# A nanobody against the helical face of a bacterial toxin

The binder covers a mostly helical surface of a bacterial toxin, where arginines lie among hydrophobic side chains and a strand runs along one edge. Every structure and binding effect described here is computed, and none is measured.

Target sequence: MPLFTLTKRALEDLREIGRYTQGRWGREQRRTYLVQLDRCFRALAENPNQGERLDRVRPGYRKYPTGRHVIYYRTQSPGMIEIVRVLHERMDIETHL

Starting nanobody: QVQLVESGGGLVQAGGSLRLSCAASGFISLNLIFAWFRRAPGKEREFVAAIFWIQDDTYYADSVKGRFTISRDHAKNTVSLQMNSLRPEDTAVYYCAARAWYDDGLTSAEKYKYWGQGTRVTVSA

A model of the two together, with the target as the first chain:
Amino acid sequence: MPLFTLTKRALEDLREIGRYTQGRWGREQRRTYLVQLDRCFRALAENPNQGERLDRVRPGYRKYPTGRHVIYYRTQSPGMIEIVRVLHERMDIETHL
Amino acid sequence: QVQLVESGGGLVQAGGSLRLSCAASGFISLNLIFAWFRRAPGKEREFVAAIFWIQDDTYYADSVKGRFTISRDHAKNTVSLQMNSLRPEDTAVYYCAARAWYDDGLTSAEKYKYWGQGTRVTVSA
């Protein structure tokens, strides 16, 4: 099974997303959205080339939009990706990566 | 599939402390909830505490609230139970369990899919 890891910052991003989603739409929407993100991370681990290269901004990184967020990740080794950040789609990539 | 192994059980005097650890290996979904259950001799398993793997949510049985603290360490893939102010009635085999995040049954043992083998805690008077 393909694997992914989370940076400390990505972990905090997910906690913040969960708090925001729960506060605005409740616990069931928080669950639904986090399930969506989990599925997306697994899919990216299986096919890492799905995301757009960010070579001009951050060599070796890719991004993949899902829901209201963009997943930033990199390949760490064969069969493993590292989720670096999960940022809202409106965030400035240069200041937040 | 996640595999769970508990450790840290032992003999302690009433009023003492123990820290249990649950090592998780395999594939840990973002949506897992981890819990500790315990089974005293001659009794059914009872819920002790639960923690979401990613989110901040924690839950405690009334009988342990204020004395026990559940925590997790994402770097080590462990869930821990700090047990303070132990009483003889806390004597039990303690089990680490995990389930997918779902909308109900947090304290119902039958809803947890993954289980460790248990670690024995004995609290002497």
């Amino acid at each position: 099974m393909p694997l992914f890891t989370l940076t400390k910052r990505a972990l905090e991003d997910l906690r913040e997303i969960g708090r925001y989603t729960q506060g605005r739409w409740g616990r069931e929407q928080r669950r639904t959205y986090l399930v969506q993100l989990d599925r997306c991370f697994r899919a990216l681990a299986e096919n890492p080339n799905q995301g757009e290269r960010l070579d001009r901004v951050r060599p070796g990184y890719r991004k993949y939009p899902t829901g209201r967020h963009v997943i930033y990740y990199r390949t760490q080794s064969p069969g493993m990706i590292e989720i670096v950040r999960v940022l809202h789609e409106r965030m400035d990539i240069e200041t937040h990566l | 599939q996640v595999q769970l192994v508990e450790s840290g059980g032992g003999l302690v005097q009433a009023g003492g402390s123990l820290r249990l650890s649950c090592a998780a290996s395999g594939f840990i979904s973002l949506n897992l909830i981890f819990a500790w259950f315990r089974r005293a001799p001659g009794k059914e398993r009872e819920f002790v505490a639960a923690i979401f793997w990613i989110q901040d949510d924690t839950y405690y049985a009334d009988s342990v609230k204020g004395r026990f603290t559940i925590s997790r360490d994402h770097a080590k893939n462990t869930v821990s139970l700090q047990m303070n102010s132990l009483r003889p009635e806390d004597t039990a085999v303690y089990y680490c369990a995990a389930r997918a995040w779902y909308d109900d049954g947090l304290t119902s043992a039958e809803k947890y899919k993954y289980w460790g083998q248990g670690t024995r805690v004995t609290v002497s008077a």

Numbering is sequential along each chain and follows no antibody scheme.

## CDR3 and CDR1

The first mutant combines A100D and Y102W in CDR3, and it scores above the starting design. Y102 only grazes target R31, whereas the larger tryptophan rests against it. Position 100 has no steady contact as either residue. The added packing may explain the gain, but neither mutation is tested alone. Both are carried forward.

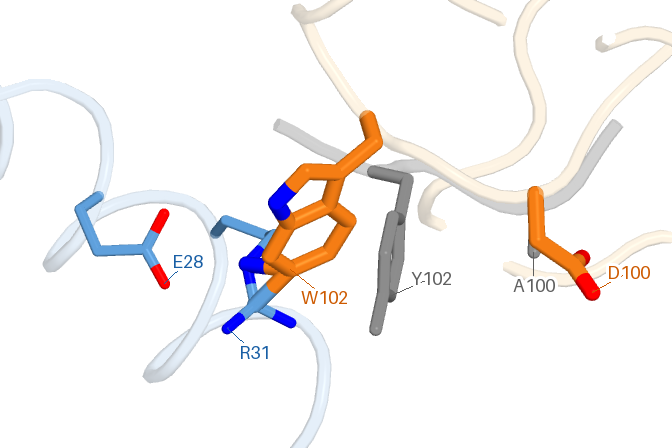
Y102W and A100D with target E28 and R31, showing old side chains in gray, new ones in orange and target residues in blue. Here and below, any dashes link polar atoms that lie close in one sampled model; the description keeps to bonds found in a majority of the models.

With L30V in CDR1, predicted affinity rises, and the mutation is kept. Leucine sits against target F4, L14, L37, D38 and F41, with a backbone hydrogen bond to D38. Valine loses that bond and trades target L37 for L6. Nearby, binder N31 gains a hydrogen bond to the backbone of target L34, while binder I54 gains contact with target L11 and loses its backbone bond to R15. The shorter side chain may let both loops settle differently.

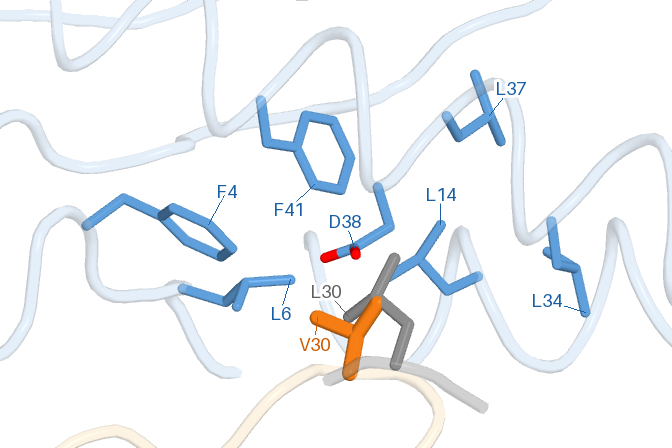
L30V among target F4, L6, L14, L34, L37, D38 and F41.

## The loops against the target helices

Pairing I54K in CDR2 with W102E in CDR3 is predicted to impair binding severely. In the best design so far, I54 lies against target L11, and W102 now only brushes target R27 and R31. The mutant cannot be placed reliably. A charge beside the leucine is a plausible cost, though the two mutations cannot be separated.

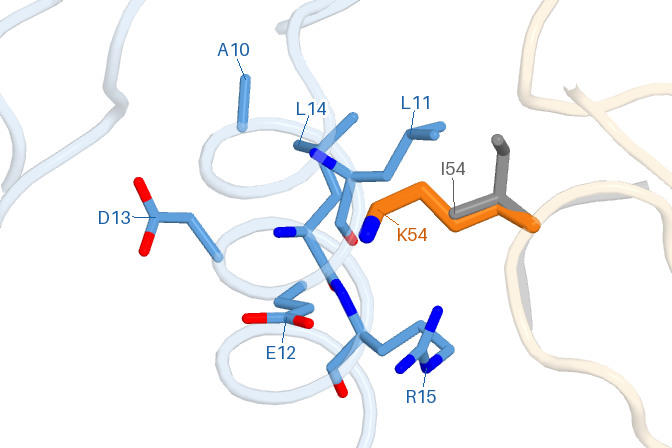
I54K laid onto the earlier design's pose, with target residues A10 through R15.

G26W in CDR1 together with Q55Y in CDR2 scores far below the best design so far. G26 has no steady contact, but Q55 hydrogen-bonds to the backbone of target L14 and leans on L34. No dependable binding mode emerges. Tyrosine probably cannot reproduce the amide's geometry, although the added tryptophan could also contribute.

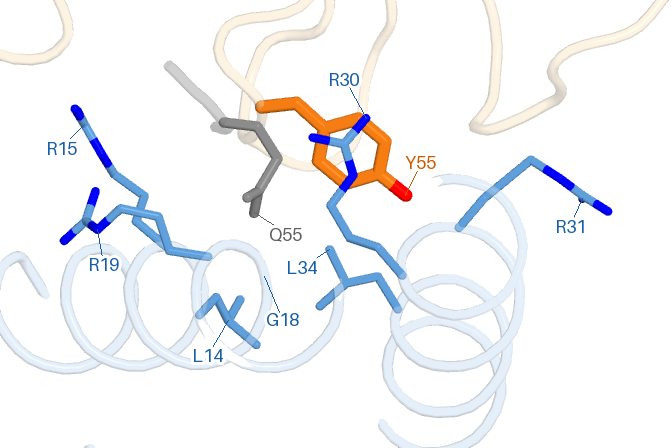
Q55Y with target L14, R15, G18, R19, R30, R31 and L34.

Predicted affinity falls sharply with N31I alone in CDR1. The asparagine hydrogen-bonds to the backbone of target L34, which an isoleucine side chain cannot do. The mutant's position is uncertain, however, so the contacts do not establish that this loss is the cause.

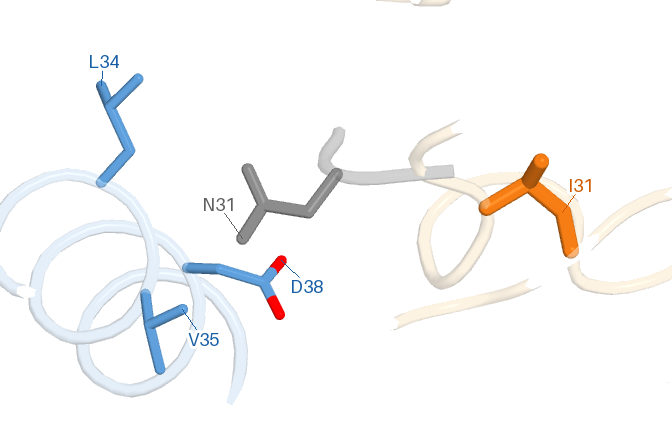
N31I laid onto the earlier design's pose, beside target L34, V35 and D38.

The CDR2 mutant I54D scores far below the best design so far. It replaces the hydrophobic partner of target L11 with a short carboxylate and yields no trustworthy pose. Although target R15 is close, this site appears to need nonpolar packing more than an opposite charge.

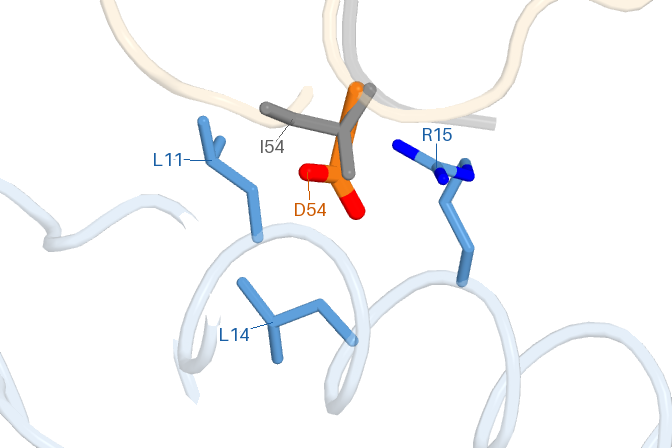
I54D laid onto the earlier design's pose, beside target L11, L14 and R15.

D57Y, further along CDR2, is predicted to impair binding greatly. The aspartate forms a salt bridge with target R30, and the tyrosine mutant has no well-defined placement. Losing the charge, adding a bulky ring, or both could be responsible.

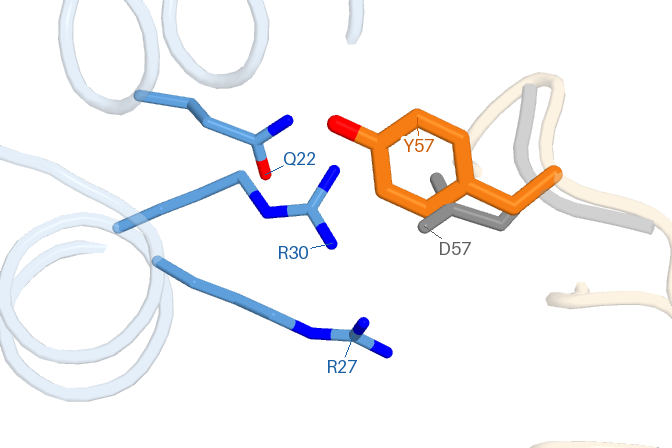
D57Y laid onto the earlier design's pose, with target Q22, R27 and R30.

Y59F in CDR2 leaves predicted affinity about the same. The tyrosine hydrogen-bonds to target R27, while phenylalanine, lacking the hydroxyl, makes no lasting contact. That bond therefore seems to contribute little. The best design so far retains Y59.

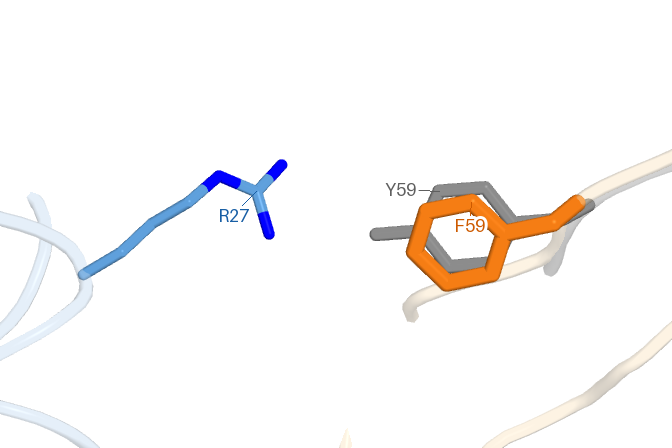
Y59F beside target R27.

When I54T and Y59H are combined in CDR2, predicted affinity falls steeply. The original residues contact target L11 and R27, respectively, and the mutant has no reliable pose. The tolerance of Y59F points toward the smaller, more polar threonine as the problem, but histidine may carry its own cost.

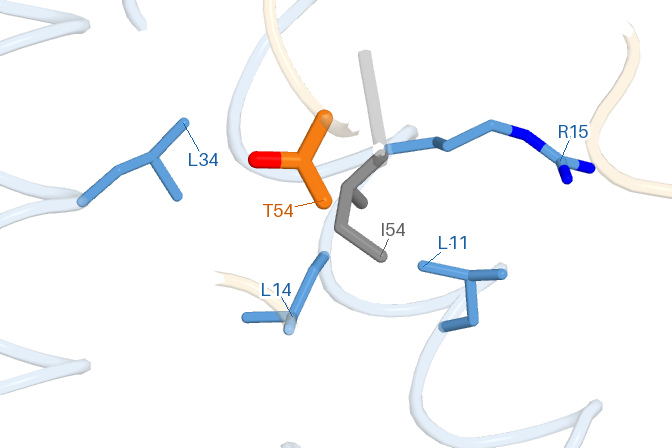
I54T with target L11, L14, R15 and L34.

## The strand at the edge

F27L in CDR1 scores about level with the best design so far and is not kept. Phenylalanine rests on target F4, whereas leucine lies against target P2 and L3, and binder S29 gains a hydrogen bond to target D38. This edge seems able to accommodate either hydrophobic shape.

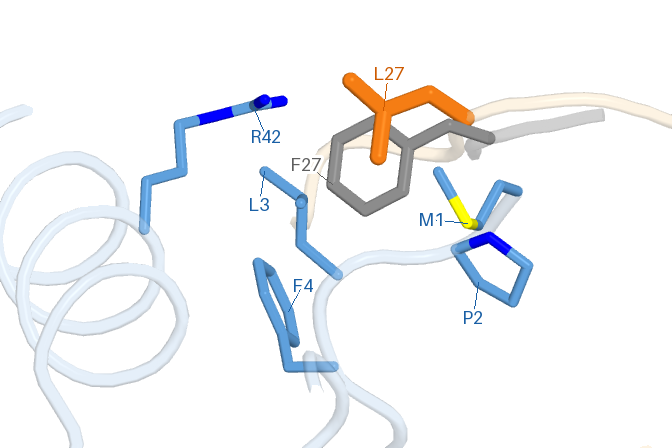
F27L with target M1, P2, L3, F4 and R42.

## Charged and nonpolar sites on the helices

D56L in CDR2 is predicted to impair binding. Aspartate forms salt bridges with target R15 and R19, while leucine only packs against R15. The nonpolar contact apparently does not make up for the lost charge pairing.

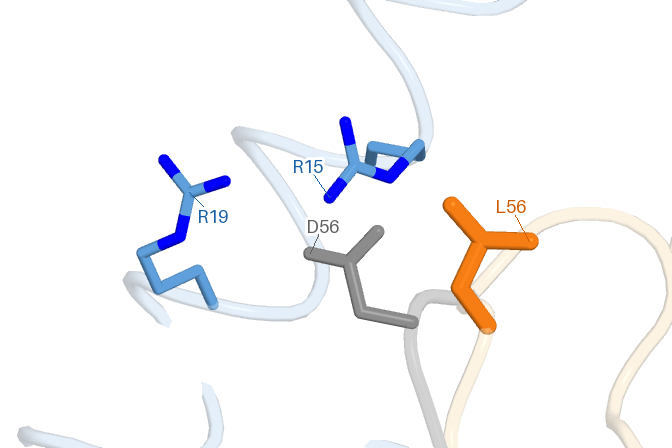
D56L beside target R15 and R19.

N31I in CDR1, now paired with S108E in CDR3, scores above the best design so far, and both mutations are carried forward. Position 31 gives up its hydrogen bond to the backbone of target L34 and packs against V35 and D38. Binder I54 also regains its backbone bond to target R15. Position 108 has no steady contact before or after. S108E is the only difference from the much poorer N31I single mutant, so it matters in this pairing, but the contacts do not explain how.

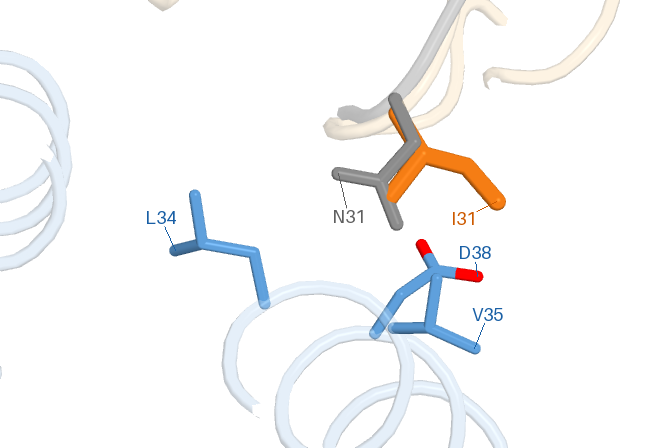
N31I with target L34, V35 and D38.

With Q55V in CDR2 and D104P in CDR3, predicted affinity falls far below that of the best design so far. No credible pose results. Valine cannot supply the side-chain hydrogen bond from Q55 to the backbone of target L14. D104 makes no steady contact, but proline could reshape its loop, so either mutation may be responsible.

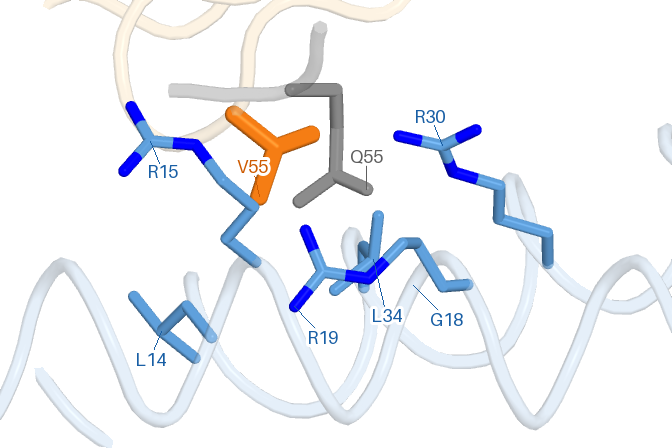
Q55V with target L14, R15, G18, R19, R30 and L34.

The mutant carrying F52Y in CDR2 and D103R in CDR3 scores far below the best design so far. F52 only skims target R27 and R30, and D103 sits near the like charge of target E28. Reversing that charge might relieve repulsion, but it also brings an arginine toward an arginine-rich surface. With two mutations and no reliable placement, the cause remains open.

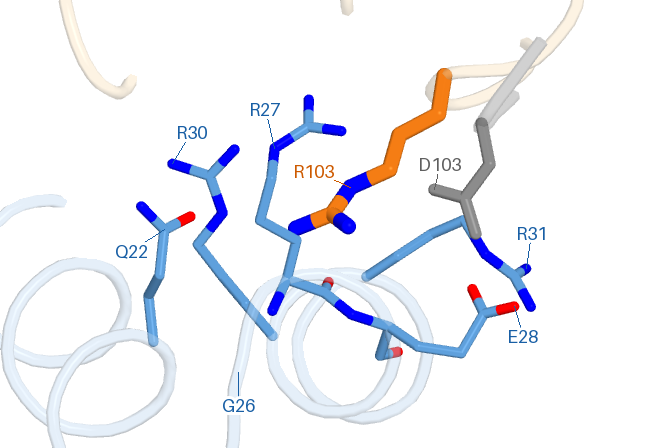
D103R laid onto the earlier design's pose, with target Q22, G26, R27, E28, R30 and R31.

Q55G alone is predicted to impair binding severely. Glycine loses the hydrogen bond to target L14 and the packing against L34, leaving only a glancing contact with target R30. The backbone bond of binder I54 also moves from target R15 to R30. This suggests that the glutamine both grips the target and positions CDR2.

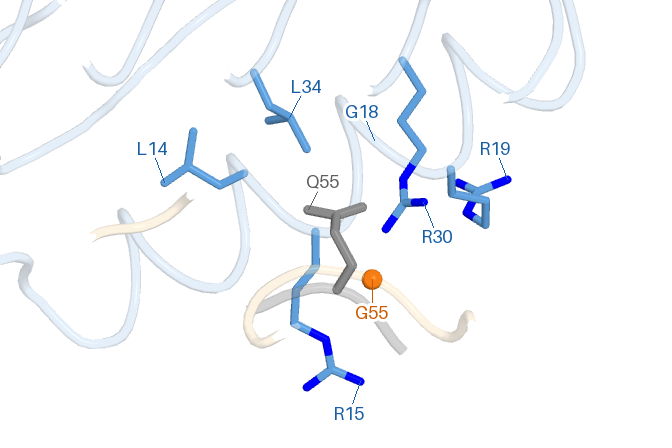
Q55G with target L14, R15, G18, R19, R30 and L34.

Combining I54D with Q55G also brings a large fall in predicted affinity. In the best design so far, I54 nestles against target L11 and L14, while Q55 spans target L14 and L34. The mutant loses both side chains and has no dependable pose, consistent with the cost of each mutation alone.

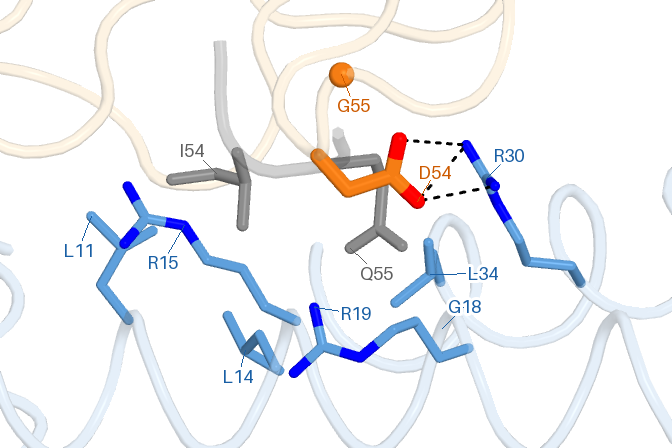
I54D and Q55G with target L11, L14, R15, G18, R19, R30 and L34.

## The whole interface

The best design overall carries L30V, N31I, A100D, Y102W and S108E. It scores far above the start, and its interface is predicted with moderate confidence.

Final sequence: QVQLVESGGGLVQAGGSLRLSCAASGFISVILIFAWFRRAPGKEREFVAAIFWIQDDTYYADSVKGRFTISRDHAKNTVSLQMNSLRPEDTAVYYCAARDWWDDGLTEAEKYKYWGQGTRVTVSA

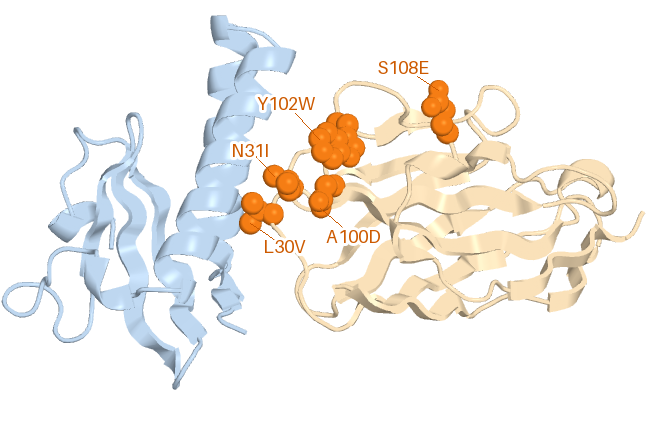
The final complex, with the target in pale blue, the binder in pale orange and side chains that differ from the start as orange spheres.

The predictions favor a binder that covers the target's hydrophobic patches and meets its arginines with acidic side chains. In CDR1, valine is preferred to leucine at position 30, against target F4, L6, L14 and F41. Isoleucine at binder position 31 is favored only alongside E108. In CDR3, D100 and W102 are supported as a pair, while the unvaried W101 lies against target R30, R31 and L34.

CDR2 appears to carry much of the interface. It is best served by a hydrophobic I54 against target L11, the amide of Q55 reaching the backbone of target L14, and aspartates at 56 and 57 facing target R15, R19, R27 and R30. Binder positions 27 and 59 tolerate the conservative changes tried singly. The predictions argue against placing a charged or polar residue at 54, replacing the glutamine at 55, or removing the negative charge at 56 or 57.